# Side-chain substitutions in a minibinder for a Methylobacterium cytochrome

The target was a c-type cytochrome, or possibly one domain of it, from an unclassified Methylobacterium.

Target sequence: MKRVLVALLLSVFGSCLAQAQNLDAIDARKKILKSFGDVTKPVAGILKGEAPFDIAPVKTALATYAEGARKLPDLFPEDSKSGRDTEALPAIWSHKDDVAARFTKLAADSTSALGSITDQASFAATMPKVVAQCGACHKEYRLKK

The starting binder had 63 residues: DDDEVNDGIFRRMLREIARLIRKLRRDPDDDEETRRRLIREIFDIIDTYINLMDLLDEDDDDQ

In silico complex, binder last:
Amino acid sequence: MKRVLVALLLSVFGSCLAQAQNLDAIDARKKILKSFGDVTKPVAGILKGEAPFDIAPVKTALATYAEGARKLPDLFPEDSKSGRDTEALPAIWSHKDDVAARFTKLAADSTSALGSITDQASFAATMPKVVAQCGACHKEYRLKK
Amino acid sequence: DDDEVNDGIFRRMLREIARLIRKLRRDPDDDEETRRRLIREIFDIIDTYINLMDLLDEDDDDQ
């Protein structure tokens, strides 16, 4: 009786530990990616022609992309595949090198654009290619709702 | 003309694609490396157009 009860308790305890998720990593990447969405909204209005060019939100978005994209490659550990209603697709964990390369490129291109975008013309020449990287990654790695 | 540039980010991309296609067709004597570069530029702009359009539509839906 006691040995069976102890074995059952150990089995239940072990199962709980094996199902633990890295919620901190999920929360961290969701916070960064939410900040990308938030800073992109005024830029999207400019790109659609719904608002005039304004360099302030453009620089804010680029700085946010550069900082966040440098952090994001480390925020997809193997124990973060589910939880917190994550929209990250399983393909990320079988293509981690591609995911990391996309974020590294976004960080590099955003940093370069911070130096090169000074007016509407340089914005029109550069910003579409930076922001399009978000859509390209979402197609492969984000759950479409 | 500010309105033409602002309203025309996607139109600007389409005009650039058309310009590159015309250049590719007019200069048949260009070496293969030059022609390959022009084709790559065209596809890069097409990829940017599609991915930007999809992102901007996604943001409208995901509010």

The site was a largely helical surface, with nonpolar target residues Leu47, Pro128 and Val131 at its center and His138, Lys139 and Arg142 toward one end. The binder met it mainly with its second helix, assisted by the first.

All structures here were predicted, and each verdict on binding came from computed assessments of their interfaces, not from experiments. Every round altered the incumbent, the best binder so far, and substitutions were carried forward only when the variant outperformed it.

## Round 1: p.Asn51Leu

The substitution p.Asn51Leu reduced predicted binding. Binder Asn51, in the second helix, had rested against target Ala132 and Ala136 and hydrogen-bonded to Lys139. Leucine is similar in size but cannot form that bond, which may explain why no reliable complex emerged.

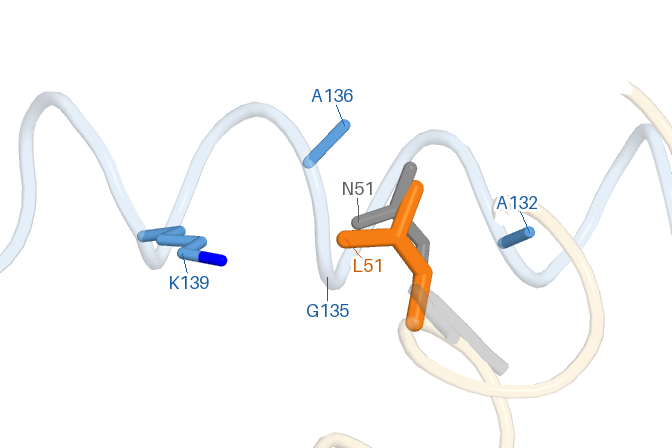
The p.Asn51Leu substitution near target Ala132, Gly135, Ala136 and Lys139, with the old side chain gray, the new one orange and target residues blue. Dashes in these pictures mark polar contacts in a single prediction; only those that persist from model to model count as bonds in the text.

## Round 2: p.Asn51Met

With p.Asn51Met, the design was less likely to bind, by the model, and its placement was uncertain. Methionine is more flexible than leucine but also a poor partner for target Lys139. Together, these rounds suggested that the polar amide mattered.

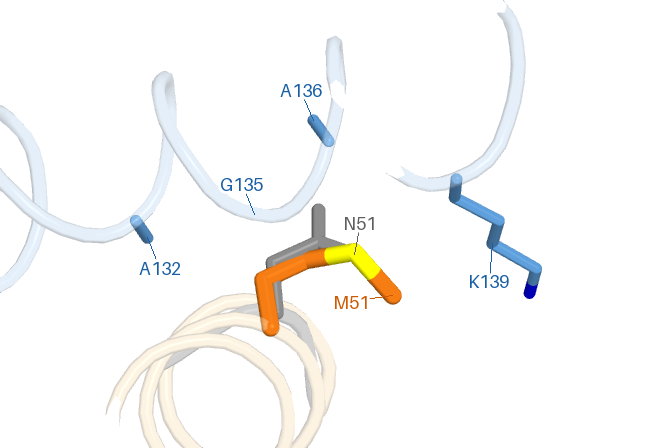
Binder p.Asn51Met beside target Ala132, Gly135, Ala136 and Lys139.

## Round 3: p.Thr48Lys

Introducing p.Thr48Lys was expected to hurt. Binder Thr48, in the second helix, had fitted against target Pro128 and Lys129. The variant found no dependable pose, perhaps because a long, positive side chain suited neither the close packing nor the neighboring lysine.

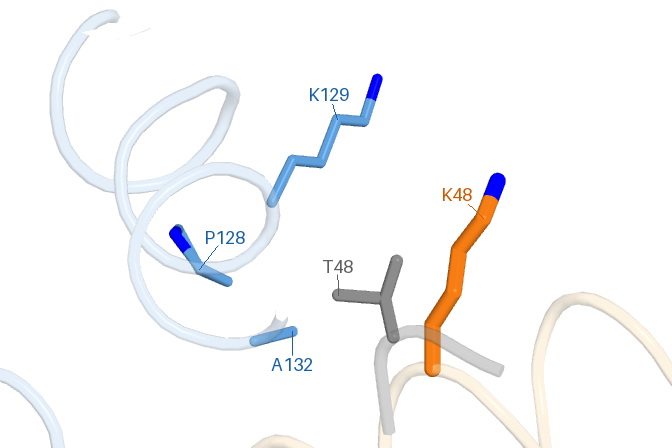
Binder p.Thr48Lys with target Pro128, Lys129 and Ala132.

## Round 4: p.Val5Leu and p.Asp7Thr

Together, p.Val5Leu and p.Asp7Thr left predicted binding essentially unchanged. Neither of these binder loop positions had held a lasting contact. Leu5 now touched target Glu50 and made a backbone hydrogen bond with Gly49, while Thr7 stayed free. Binder Thr48 also reached target Ala132, but binder Asp62 lost its salt bridge to target Arg142, so gains and losses may have canceled.

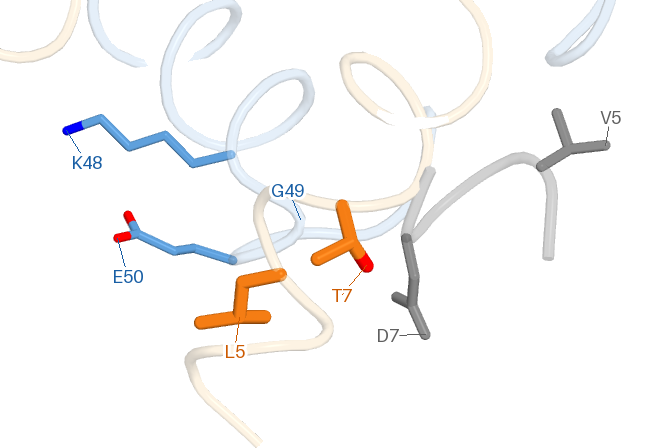
The p.Val5Leu and p.Asp7Thr pair near target Lys48, Gly49 and Glu50, with the old binder overlaid on the new pose.

## Round 5: p.Ile9Phe

Predicted binding fell with p.Ile9Phe. From the first helix, binder Ile9 had nestled among target Leu47, Ala124 and Pro128. Phenylalanine kept the hydrophobic character, yet the complex could not be modelled convincingly, suggesting that its ring was too bulky.

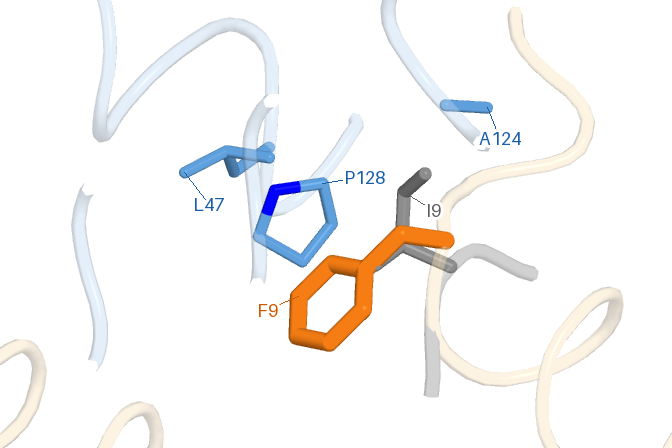
Binder p.Ile9Phe among target Leu47, Ala124 and Pro128.

## Round 6: p.Leu52His and p.Leu56Asp

Combining p.Leu52His and p.Leu56Asp was expected to hurt. Along the binder's second helix, Leu52 had covered target Pro128 and Val131, and Leu56 had met target Ala44 and Lys48. Burying polar groups without partners is costly, so either substitution could explain the lack of a trustworthy pose.

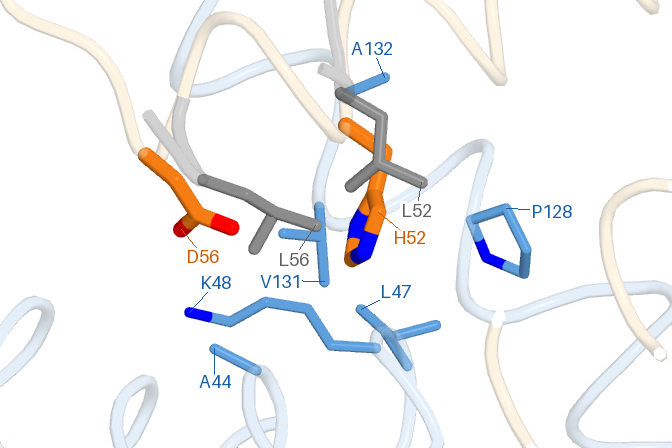
The p.Leu52His and p.Leu56Asp variant, overlaid on the earlier pose, near target Ala44, Leu47, Lys48, Pro128, Val131 and Ala132.

## Round 7: p.Gln63Asn

Shortening the last residue through p.Gln63Asn made little difference to predicted binding. Binder Gln63 had only grazed target Lys41, and Asn63 grazed target Lys145 instead. The pose shifted and binder Asp62 again lost its salt bridge, which therefore seemed dispensable.

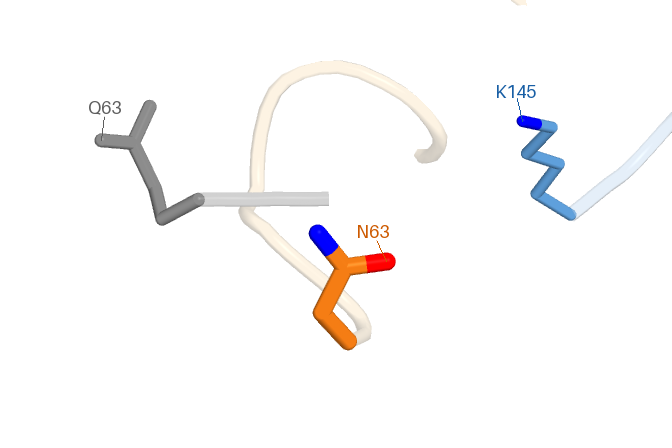
Binder p.Gln63Asn near target Lys145, with the old binder overlaid on the new pose.

## Round 8: p.Thr48Tyr, p.Ile50Trp, p.Asp54Glu and p.Glu58Tyr

The set p.Thr48Tyr, p.Ile50Trp, p.Asp54Glu and p.Glu58Tyr reduced predicted binding. Binder Asp54 had formed a salt bridge with target Lys139, which binder Ile50 merely brushed. Binder Glu58 had hydrogen-bonded to target His138 and paired with Arg142. Adding three aromatics and removing that charge left no credible complex, with no single cause identifiable.

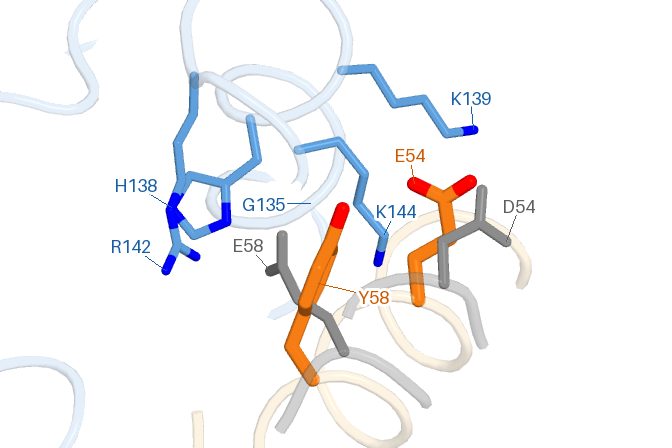
The p.Asp54Glu and p.Glu58Tyr substitutions, overlaid on the earlier pose, near target Gly135, His138, Lys139, Arg142 and Lys144.

## Round 9: p.Val5Tyr, p.Thr48Tyr, p.Asp54Glu and p.Asp62Gln

A variant carrying p.Val5Tyr, p.Thr48Tyr, p.Asp54Glu and p.Asp62Gln was less likely to bind, by the model. Its pose was unresolved even with binder Glu58 intact. Since binder positions 5 and 62 had seemed to contribute little, crowding by Tyr48 or the longer reach of Glu54 was a likelier cause.

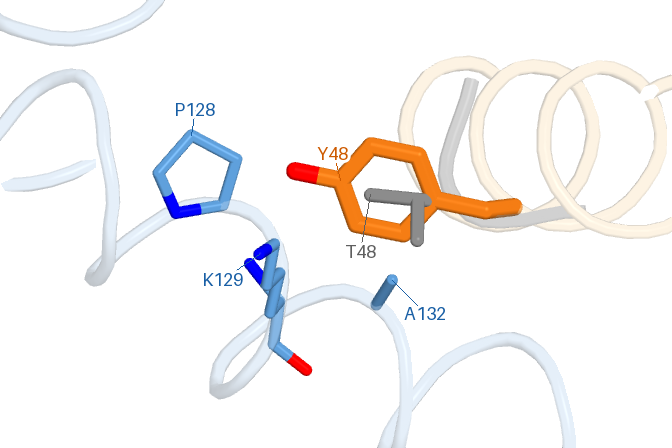
Binder p.Thr48Tyr beside target Pro128, Lys129 and Ala132.

## Round 10: p.Glu58Asp

On its own, p.Glu58Asp reduced predicted binding. Aspartate preserved the charge but was one methylene shorter, and no firm pose resulted. The binder's carboxylate probably needed glutamate's length to engage target His138 and Arg142.

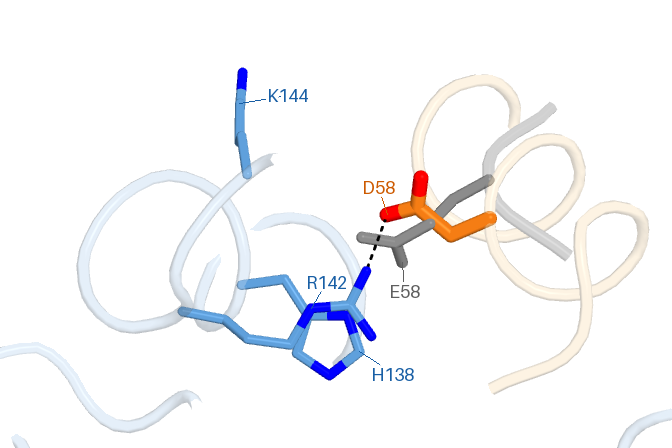
Binder p.Glu58Asp near target His138, Arg142 and Lys144.

## Round 11: p.Arg12Leu and p.Ile50Gly

The pair p.Arg12Leu and p.Ile50Gly was expected to hurt. Binder Arg12, in the first helix, had lain against target Ala124 and Ala125, hydrogen-bonding to the backbone of Ala124. Leucine could not supply that bond, and glycine tends to destabilize helices. Either might have left the complex poorly defined.

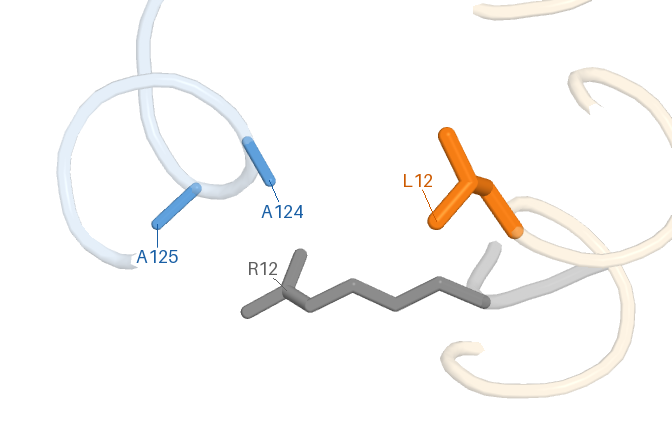
Binder p.Arg12Leu beside target Ala124 and Ala125.

## Round 12: p.Ile9Val and p.Arg12Leu

Pairing p.Ile9Val with p.Arg12Leu improved predicted binding, and this variant became the incumbent. Binder Val9 retained isoleucine's packing and added a backbone hydrogen bond with target Leu47, while binder Leu12 only skimmed target Ala124. Binder Met13 and Thr48 reached target Pro128 and Ala132, respectively.

Smaller side chains may have let the binder settle closer. Leu12 was tolerated here, casting suspicion on Gly50 in the previous round.

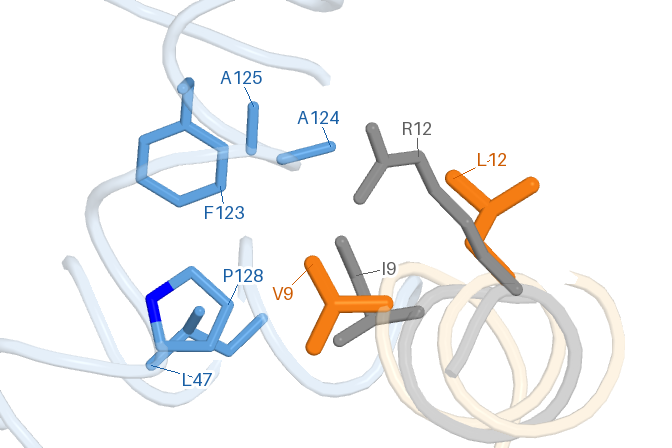
Binder p.Ile9Val and p.Arg12Leu with target Leu47, Phe123, Ala124, Ala125 and Pro128.

## Round 13: p.Asp1Ser, p.Arg26Glu, p.Thr48Val and p.Leu55Tyr

With p.Asp1Ser, p.Arg26Glu, p.Thr48Val and p.Leu55Tyr, the design was more likely to bind, by the model, and all four were retained. Binder positions 1 and 26 made no stable contacts before or after. Val48 kept threonine's shape and partners while exchanging a hydroxyl for a methyl. Binder Tyr55 preserved leucine's packing on target Val131, Cys134 and Gly135 and extended to His138. These two second-helix substitutions plausibly helped, though neither was tested alone.

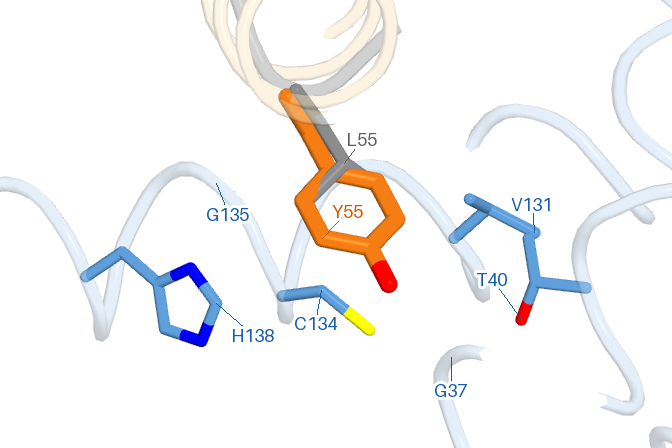
Binder p.Leu55Tyr with target Gly37, Thr40, Val131, Cys134, Gly135 and His138.

## Round 14: p.Asp59Leu

The single substitution p.Asp59Leu was expected to help and gave a new incumbent. Late in the second helix, binder Asp59 had lacked a consistent partner, whereas Leu59 lay against target Gly37 and Thr40. Binder Tyr55 also reached that threonine and Asn51 met target Gly135, although binder Val5 left target Glu50. Leucine apparently extended the hydrophobic face over surface that glycine's lack of a side chain left open.

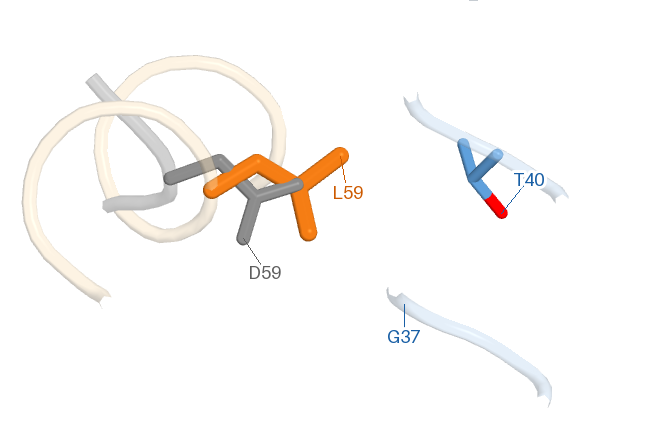
Binder p.Asp59Leu against target Gly37 and Thr40.

## Round 15: p.Val9Met and p.Ile50Glu

Predicted binding dropped sharply with p.Val9Met and p.Ile50Glu. Binder Met9 still touched target Leu47 and Pro128 but lost Ala124 and the backbone hydrogen bond, consistent with limited room there. Binder Glu50 gave up isoleucine's faint contact with target Lys139, and its share of the decline was unknown.

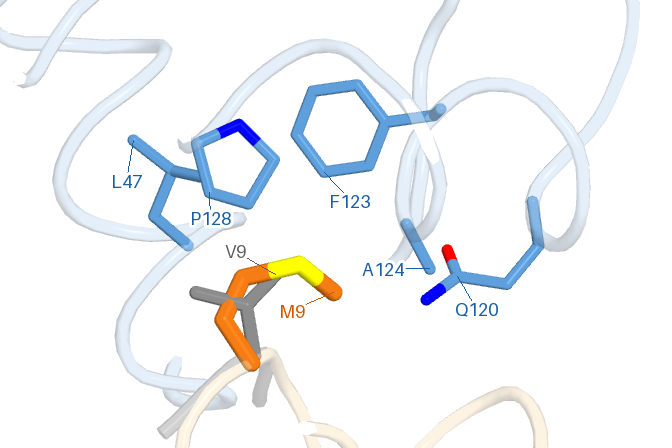
Binder p.Val9Met near target Leu47, Gln120, Phe123, Ala124 and Pro128.

## Round 16: p.Val48Arg, p.Leu52Ala, p.Asp54Glu and p.Glu58Tyr

The combination p.Val48Arg, p.Leu52Ala, p.Asp54Glu and p.Glu58Tyr reduced predicted binding. Binder Arg48 lost target Pro128, and the small Ala52 lost both target Pro128 and Leu47. Binder Glu54 and Tyr58 formed neither of the former salt bridges, and Tyr55 slipped off target Val131 and Gly135. New contacts from binder Val5, Val9 and Phe10 apparently could not compensate.

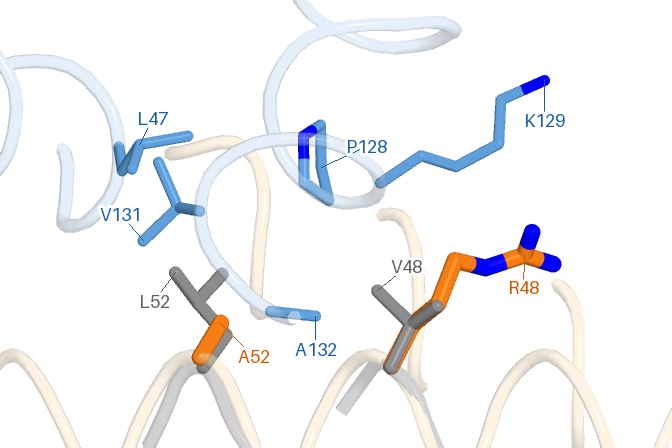
Binder p.Val48Arg and p.Leu52Ala with target Leu47, Pro128, Lys129, Val131 and Ala132.

## Round 17: p.Phe10Tyr, p.Ile50Arg, p.Tyr55Trp and p.Leu56Glu

By the model, p.Phe10Tyr, p.Ile50Arg, p.Tyr55Trp and p.Leu56Glu made the design far less likely to bind. Binder Tyr10 packed more fully on target Leu47 and Lys48, while Arg50 found no partner. The larger binder Trp55 gained target Gly37 but lost Val131 and Gly135. Binder Glu56 abandoned target Ala44 and Leu47, and Asp60 lost its salt bridge to target Lys48. Weakened central packing probably outweighed the gains.

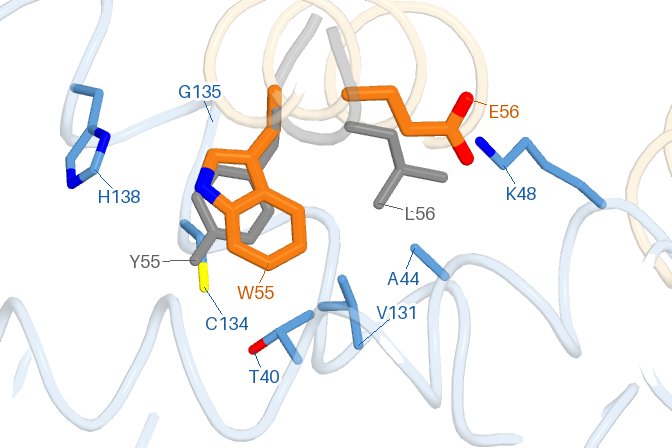
Binder p.Tyr55Trp and p.Leu56Glu with target Thr40, Ala44, Lys48, Val131, Cys134, Gly135 and His138.

## Round 18: p.Glu33Ala

After p.Glu33Ala, predicted binding was about the same. This second-helix position lay away from the target with either side chain, so removing its charge presumably disturbed little.

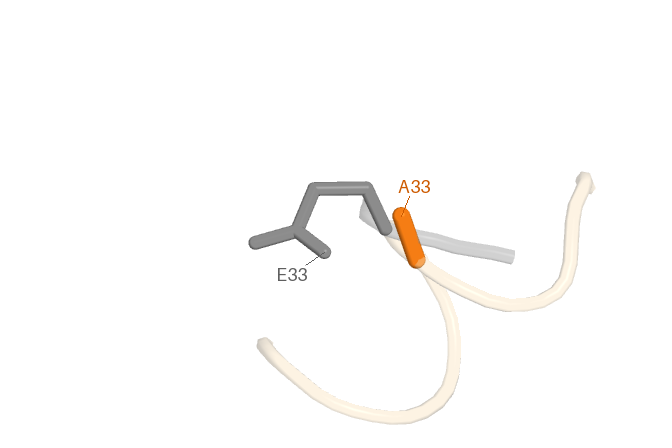
Binder p.Glu33Ala, with no target residue close enough to show.

## Round 19: p.Leu12Lys, p.Met13Tyr, p.Leu56Phe and p.Glu58Leu

Together, p.Leu12Lys, p.Met13Tyr, p.Leu56Phe and p.Glu58Leu were expected to hurt greatly. Binder positions 12, 13 and 56 kept their partners, although Val9 lost target Ala124. Binder Leu58 still touched target His138 and Arg142 but could make neither the hydrogen bond nor the salt bridge. That was the clearest loss, though the added aromatic bulk may also have mattered.

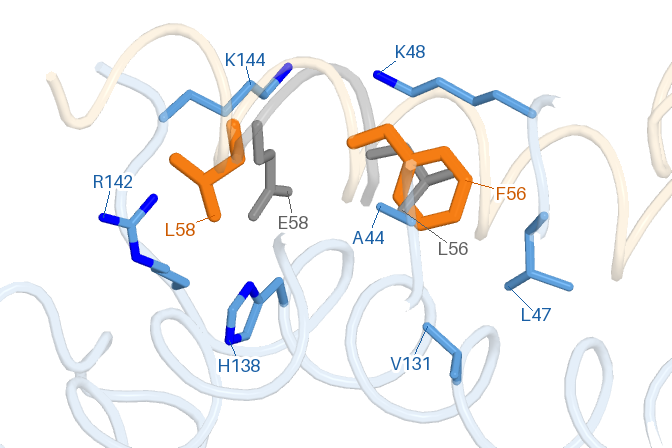
Binder p.Leu56Phe and p.Glu58Leu with target Ala44, Leu47, Lys48, Val131, His138, Arg142 and Lys144.

## The final design

The incumbent from round 14 was the best overall, with a confidently modelled interface and far better predicted binding than the start. It carried p.Asp1Ser, p.Ile9Val, p.Arg12Leu, p.Arg26Glu, p.Thr48Val, p.Leu55Tyr and p.Asp59Leu.

Final sequence: SDDEVNDGVFRLMLREIARLIRKLREDPDDDEETRRRLIREIFDIIDVYINLMDYLDELDDDQ

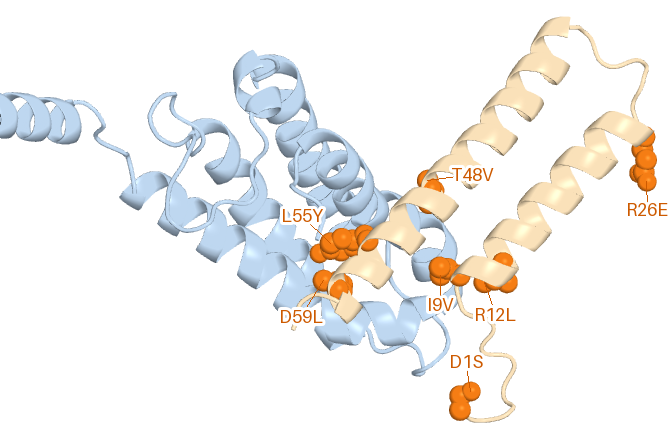
The final complex, with the target pale blue, the binder pale orange and side chains that differ from the start as orange spheres.

## What the target wanted from a binder

The predictions favored a closely fitted hydrophobic face. On the binder, that meant compact valines at positions 9 and 48 around target Pro128, leucines at 52 and 56 across target Leu47, tyrosine at 55 reaching target His138, and leucine at 59 over target Gly37 and Thr40. Of these, only Leu59 was shown to help on its own.

They also favored polar binder residues of the right length at the edge: Asn51 and Asp54 for target Lys139, and Glu58 for target His138 and Arg142.

The predictions argued against long or bulky side chains at binder positions 9 and 48, polar ones at 52 and 56, hydrophobic ones at 51, and a shorter or uncharged one at 58. Every variant that replaced binder Ile50 also fared worse, but always alongside other substitutions, and its slight contact with the target did not explain why.